Side-chain replacements in a minibinder against a bacterial SpoIIAA-like protein

The binder covers a largely hydrophobic surface of a bacterial SpoIIAA-like protein, where helices and neighboring loops present leucines and aromatic rings, bordered by polar residues. It is a 63-residue minibinder that meets this surface with two helices. All structures and binding changes described here are a computational model's predictions, not experimental observations.

Target sequence: MLKHTLISPEGILILEPSAPLEAADFKAVAKDIDPYLADHDALSGVLVLAQAFPGWLNLEAAISHLQLIERYHQKIKKLAVVSDNGLLAELPTFAGHLLHPEVKHFSEDAYEDALSWLREAVTAGR

Starting binder sequence: SNLSKDDIEMIKVVIKRTEKVIEEAIKEIEEGKGSPEEIIKNAKIRVLIIILHLLFFLKVQHQ

The predicted pose of the binder on its target:
Amino acid sequence: MLKHTLISPEGILILEPSAPLEAADFKAVAKDIDPYLADHDALSGVLVLAQAFPGWLNLEAAISHLQLIERYHQKIKKLAVVSDNGLLAELPTFAGHLLHPEVKHFSEDAYEDALSWLREAVTAGR
Amino acid sequence: SNLSKDDIEMIKVVIKRTEKVIEEAIKEIEEGKGSPEEIIKNAKIRVLIIILHLLFFLKVQHQ
Repeated sequence: MLKHTLISPEGILILEPSAPLEAADFKAVAKDIDPYLADHDALSGVLVLAQAFPGWLNLEAAISHLQLIERYHQKIKKLAVVSDNGLLAELPTFAGHLLHPEVKHFSEDAYEDALSWLREAVTAGR
Repeated sequence: SNLSKDDIEMIKVVIKRTEKVIEEAIKEIEEGKGSPEEIIKNAKIRVLIIILHLLFFLKVQHQ
């Protein structure tokens, strides 16, 4: 299960996983962000707020997750990972300077700092 | 450690998608759809995403 909230017009997507991820979760995200991307070049940012990575329900979910990343990775300026979890904290190091979005980790109590950091992509005017 | 049925299937999916990325890049170069250097750079990034996702999948499966 994945809760998603698009903050428009800023183009900030908040993702909150709470149970094993499903293919339908990623389809729902795509359905909501595609209209925004039709009118804008990119999302300013994505914020993942998670206590843990809940896993995928099945292989179809893991494949659908990959398809989502492949489809949108060049359309995101910044990615904030907001978690105290050790696995999720490693993602910026693992992926950071190799991929299109700038990736940064924040502790769970730094949620507002994460939002401010993503908003720099909005106020930078691009 | 031993690979599960799902691990093997995910590896097969990764191989197939990687082949598709390479085939699309070759086609784009042949069709003159941009600079070959940019097309190859973008293909490398796509393959990297696929491989990083596989590594993350395997890490999660074997935690």

Each variant is built on, and compared with, the working design, meaning the best-ranked sequence up to that point. Replacements always refer to the binder.

The first variant is D6N+H53Q. In helix 1, D6 grazes target L59; in helix 2, H53 hydrogen-bonds to the backbone of target A62 and lies against H65 and L66. The variant ranks far worse, and no reliable complex emerges. Losing the histidine ring may matter more than the peripheral change, but the two are not separated.

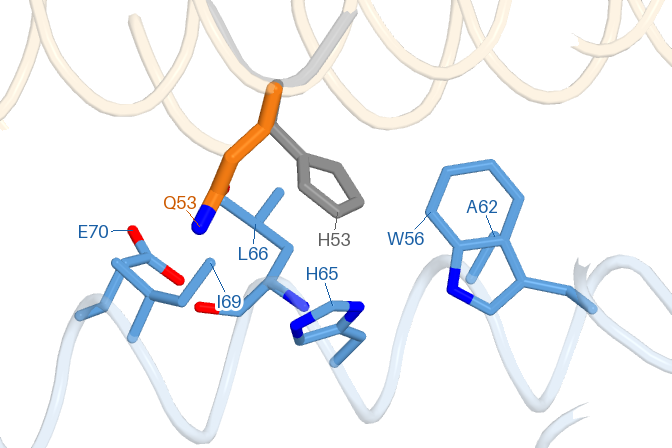
H53Q laid onto the earlier pose near target A62, H65 and L66, with the old side chain gray, the new one orange and target residues blue. Here and below, any dashes link polar atoms that lie close in one sampled model; the description keeps to bonds found in a majority of the models.

H53F alone substitutes a nonpolar ring for the same hydrogen-bonding histidine. The modelled interaction gets weaker. The phenylalanine touches target W56, A62, H65, L66 and I69, and binder M10 gains contact with A62. In this setting, broader packing apparently does not repay the lost hydrogen bond.

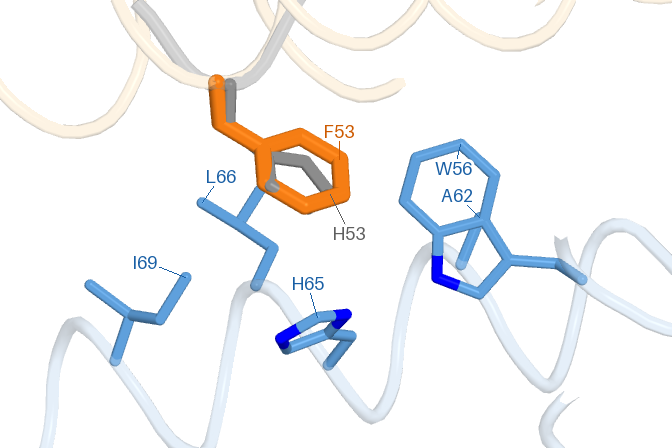
H53F with target W56, A62, H65, L66 and I69.

L52N changes a helix 2 leucine that rests on target F94. It is predicted to be advantageous and becomes the working design. The asparagine only brushes F94, so the contacts do not explain the gain.

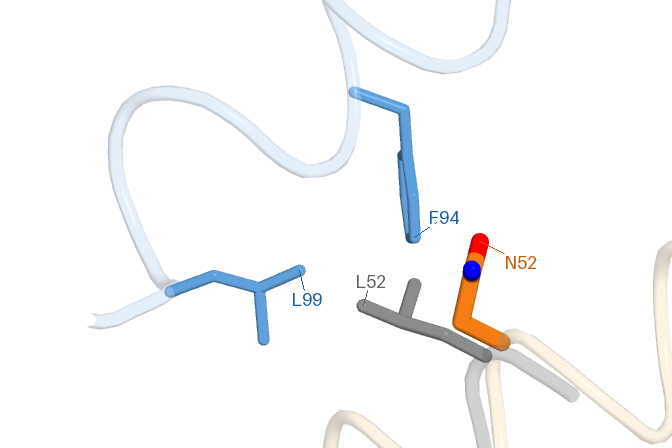
L52N beside target F94 and L99.

L55K puts a charge at a helix 2 position with no consistent target contact. The replacement is predicted to be severely damaging, leaving the binder without a dependable placement. Lysine may be unwelcome so near the hydrophobic interface, or the leucine may support the binder's own fold.

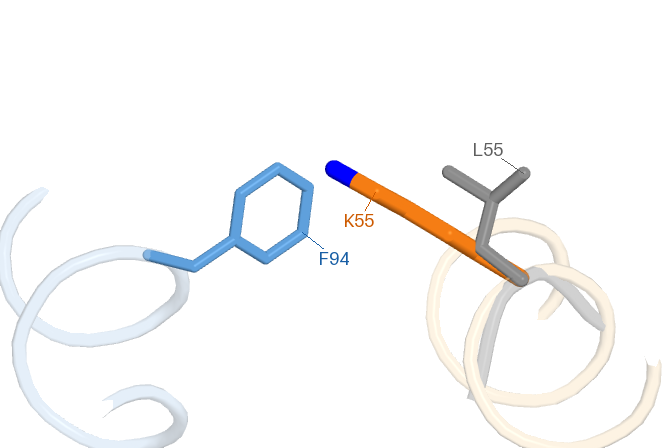
L55K laid onto the earlier pose near target F94.

N42P+K59E alters both ends of helix 2: N42 lightly touches target Q74, while binder K59 lies on target L87 and forms a salt bridge with E90. This pair ranks far worse, and its bound position is uncertain. Proline could disrupt the helix and glutamate could repel E90; either might suffice.

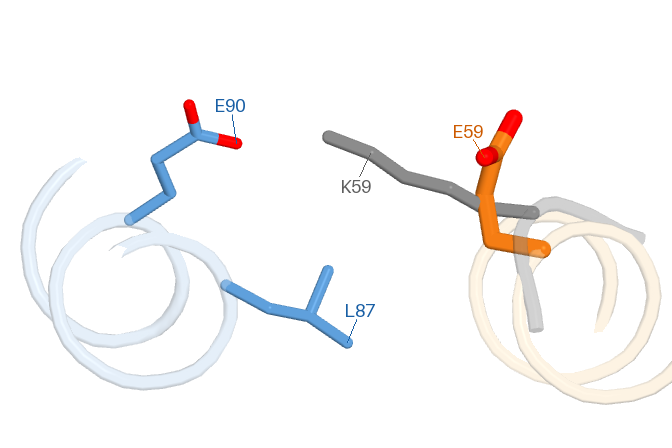
K59E laid onto the earlier pose with target L87 and E90.

I50L+H53F is made on the N52 background. I50 lies against target E70, and H53 retains its hydrogen bond to A62 and its contacts with H65 and L66. The combination is expected to enhance affinity and is carried forward. L50 now meets target L66, while binder F53 spans W56, A62, H65, L66 and I69. Binder M10 gains target I63, and binder I49 loses I69. Since H53F alone ranked worse, its value seems to depend on its surroundings, which now differ at both 50 and 52.

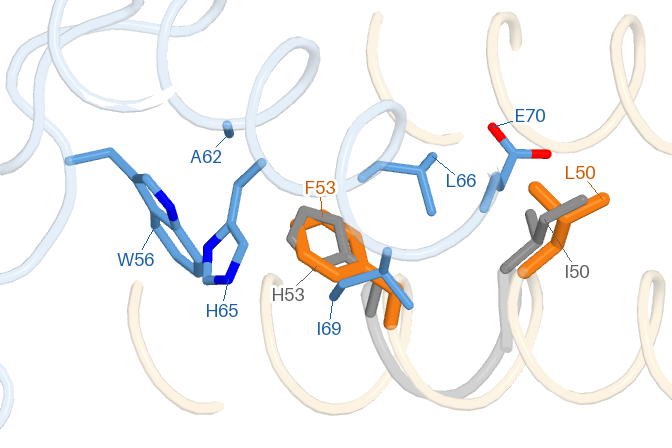
I50L+H53F with target W56, A62, H65, L66, I69 and E70.

In E9G+F57W, the outgoing glutamate touches target L59, and the outgoing phenylalanine sits against target W56, L59 and A62. The variant ranks much worse, with no trustworthy binding geometry. Glycine may loosen helix 1 and tryptophan may overfill its site, but their shares are unknown.

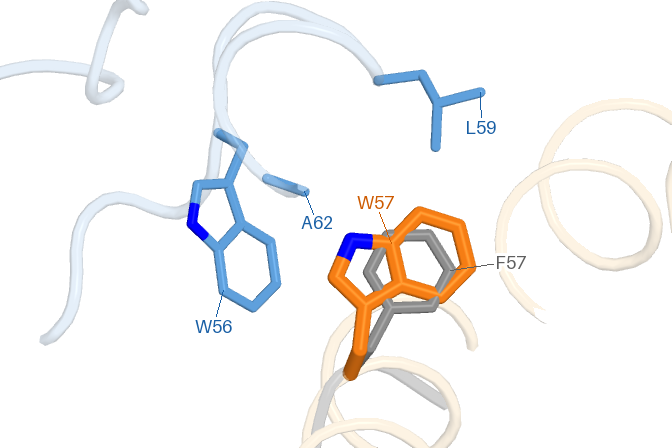
F57W laid onto the earlier pose with target W56, L59 and A62.

F53L replaces the binder ring that reaches from target W56 to I69. A large loss of affinity is predicted, and the model finds no convincing complex. Hydrophobicity alone seems insufficient here: the site probably needs a flat ring, which both histidine and phenylalanine supply.

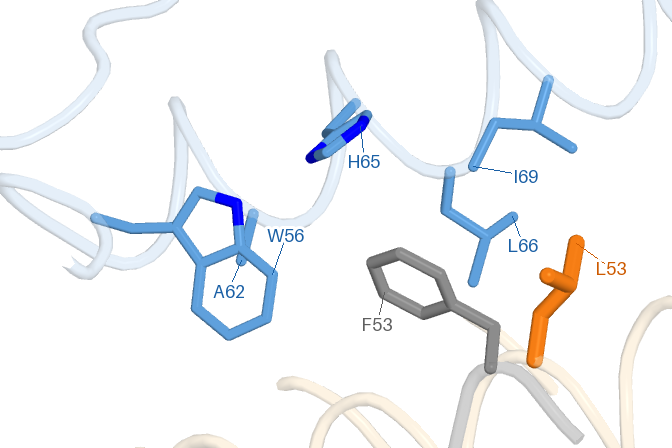
F53L with target W56, A62, H65, L66 and I69.

R46H changes a helix 2 arginine that has no lasting contact with the target. It is predicted to be tolerated, without improving on the working design, and is not kept. H46 touches and hydrogen-bonds to target E70, and binder N52 gains L98. A hydrogen bond at the rim may be worth little because water competes for both partners.

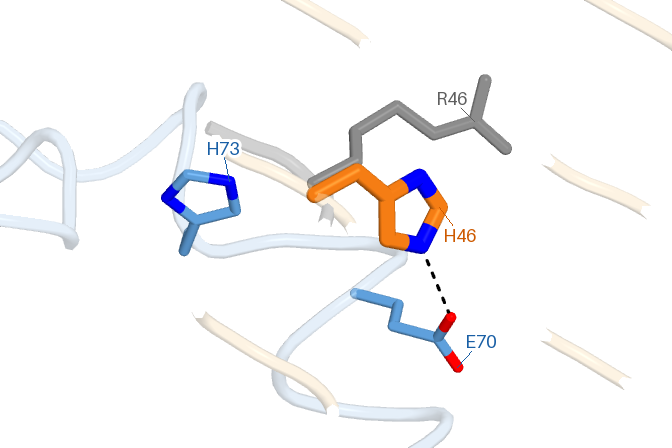
R46H with target E70 and H73.

I49Y enlarges a helix 2 residue that contacts target H73 and L99. The modelled interaction gets much weaker. Tyrosine lies on L98 and L99 instead, and binder F53 loses target A62. The bulky ring may shift the helix enough to disturb the central packing.

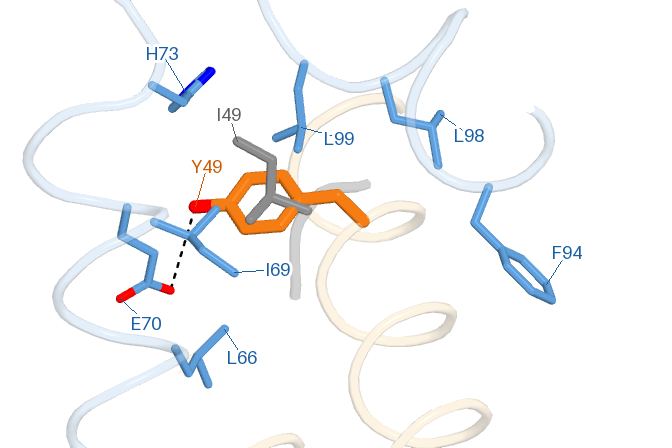
I49Y with target I69, H73, L98 and L99.

V60L lengthens a valine near the end of helix 2 that touches target F53 and W56. It ranks worse. Leucine keeps these partners, but the salt bridge from binder K59 to target E90 disappears, suggesting that the extra bulk displaces this end of the helix.

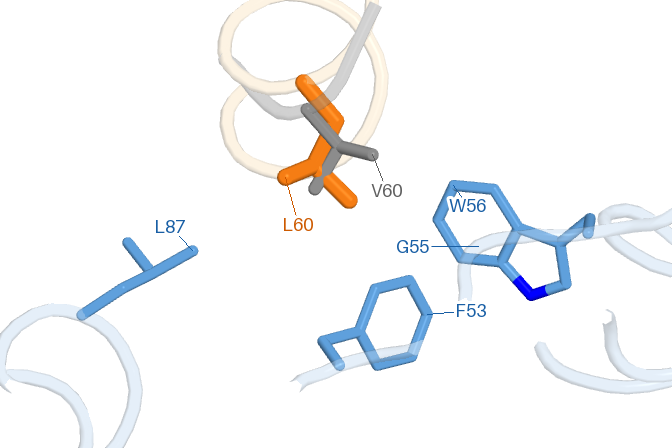
V60L with target F53, G55, W56 and L87.

L48F+I49F introduces adjacent rings. L48, which touched target L98 and L99 at the start, has no regular partner in the working design; I49 contacts H73 and L99. The pair is expected to reduce affinity. F48 reaches target L98, as does binder N52, and F49 touches L66, I69, L98 and L99. However, binder F53 loses A62 and H65. This echoes I49Y and suggests that a ring at 49 compromises the center, although F48 may contribute.

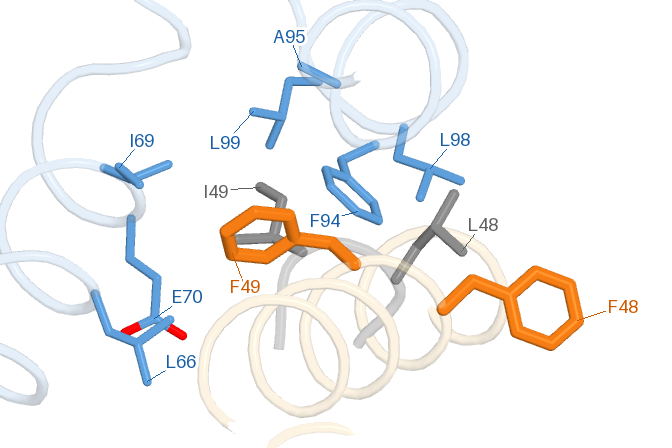
L48F+I49F with target L66, I69, L98 and L99.

L50I restores the original isoleucine where leucine contacts target L66. The reversion is predicted to be damaging. I50 touches L66 and E70 and binder N52 gains L98, but binder M10 loses A62 and I63. This isolates a benefit of L50 alongside binder F53, perhaps because branching farther from the backbone lets both helices settle against the target.

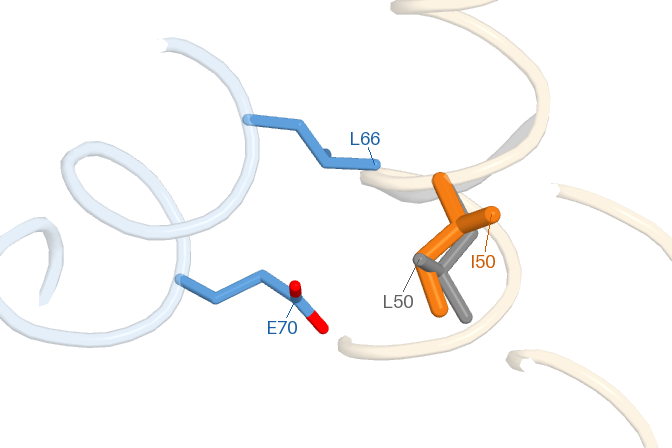
L50I with target L66 and E70.

R46T+F56L changes the largely unengaged R46 together with binder F56, which nestles among target F53, W56 and L91. The modelled interaction weakens. T46 skims target H73, binder L50 gains E70, and binder L56 keeps W56 and L91 but misses target F53. The lost aromatic contact is a plausible cause, though a role for T46 is not excluded.

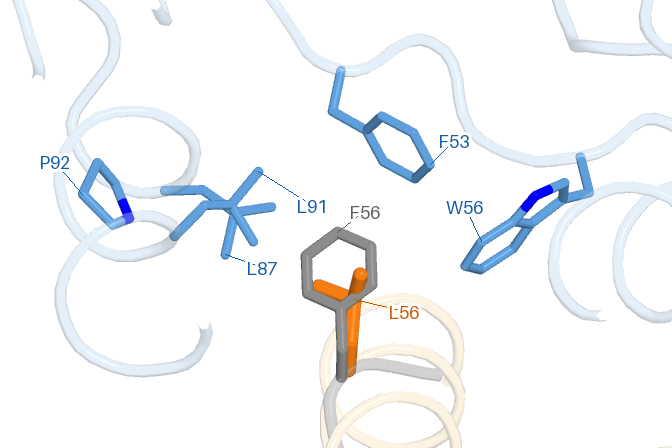
F56L with target F53, W56, L87 and L91.

K41E reverses a charge in helix 2 at a position without a persistent target partner. The ranking is essentially unchanged, and the working design stands. Glutamate also stays clear of the target, which probably explains the indifference.

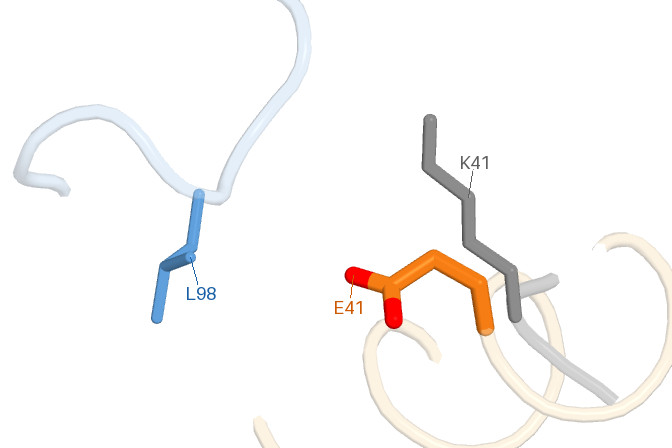
K41E with target L98.

F56K places lysine where the binder's ring meets target F53, W56 and L91. It is predicted to be highly damaging, and no bound arrangement can be assigned with confidence. Burying a charge among these nonpolar groups would be costly, on top of losing the ring.

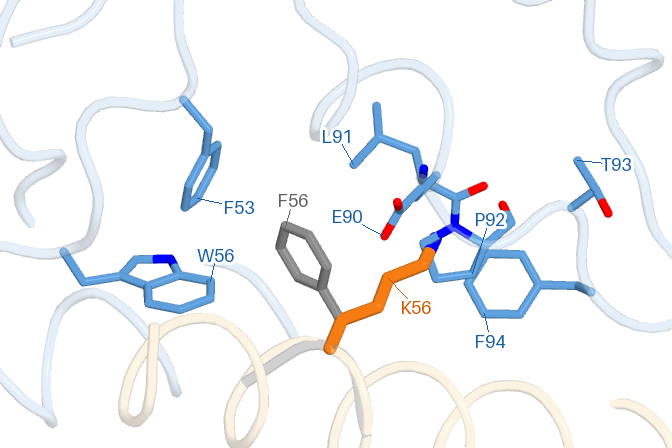
F56K laid onto the earlier pose with target F53, W56, E90 and L91.

V13I adds a methyl group to a helix 1 residue resting on target I63. It ranks about the same and is not adopted. Isoleucine keeps that partner, so either branched side chain appears adequate.

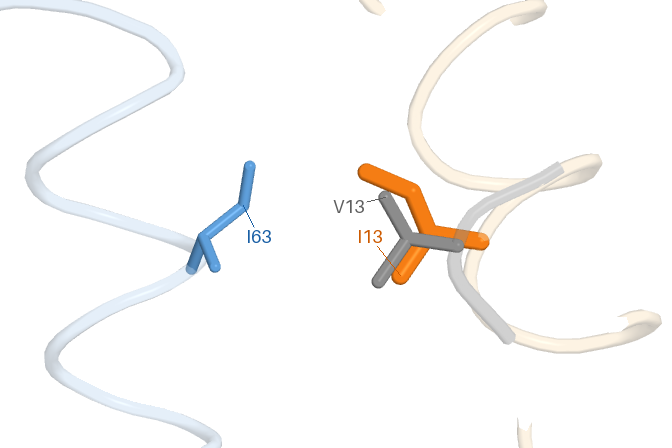
V13I with target I63.

F57Y adds a hydroxyl to the binder ring lying against target W56, L59 and A62. The replacement is predicted to be tolerated but brings no gain, so F57 stays. Tyrosine retains W56 and A62 while losing L59; the shared ring presumably supplies most of what is needed.

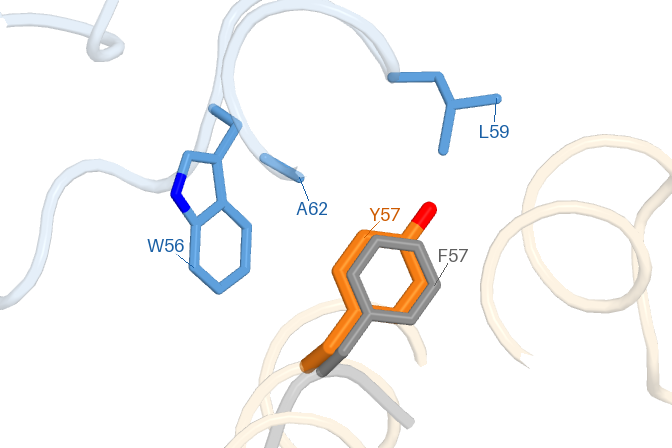
F57Y with target W56, L59 and A62.

R17M+L48I removes the helix 1 arginine that lies against target E70 and forms a salt bridge with it, and reshapes the disengaged L48. Expected affinity hardly changes, and neither replacement is retained. M17 contacts target L66, Q67 and E70, and I48 reaches F94. Binder D6 gains target L59, binder I49 loses L99, and binder R46 takes over the salt bridge to E70. These exchanges may offset one another.

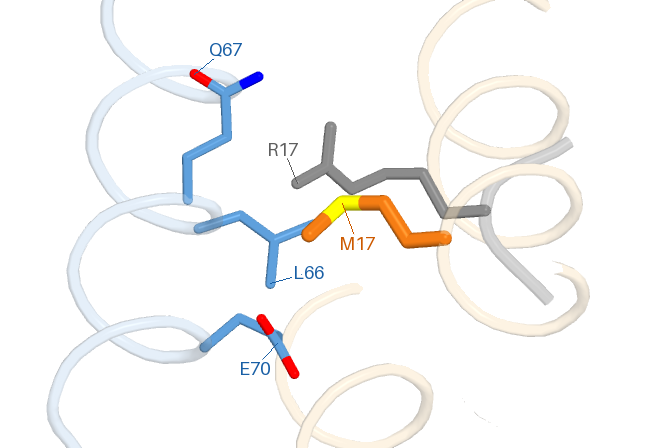
R17M with target L66, Q67 and E70.

The best design overall carries I50L+L52N+H53F. It ranks far better than the starting binder, and its interface is predicted with confidence.

Final binder sequence: SNLSKDDIEMIKVVIKRTEKVIEEAIKEIEEGKGSPEEIIKNAKIRVLILINFLLFFLKVQHQ

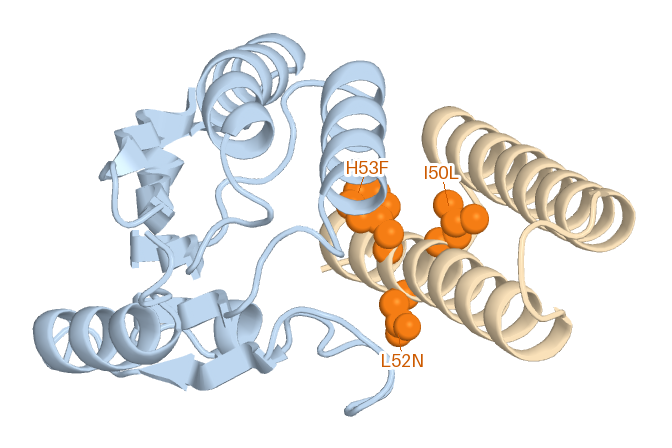
The final complex, with the target pale blue, the binder pale orange and the side chains that differ from the start shown as orange spheres.

For this target, the predictions favor a closely fitted hydrophobic face on binder helix 2. At its center is a ring at position 53, best as phenylalanine accompanied by L50 against target L66 and by N52, which is preferred to leucine beside target F94. Phenylalanine suits binder position 56, against target F53, W56 and L91, and phenylalanine or tyrosine suits 57. The flanks favor compact branched residues, with isoleucine at 49 and valine at 60. On helix 1, M10 and a valine or isoleucine at 13 cover the target's L59 to I63 stretch, and E9 adds contact with L59. Binder K59 and R17 pair with target E90 and E70, although the R17 bridge appears replaceable, and positions 41 and 46 allow some freedom.

The predictions argue against lysine at binder positions 55 and 56, leucine at 53 or 60, and aromatic bulk at 49. Glutamine at 53, glycine at 9, proline at 42, tryptophan at 57 and glutamate at 59 also warrant caution, but each appeared only in a paired variant. Added contacts at the edge are not favored when they come at the cost of the central packing.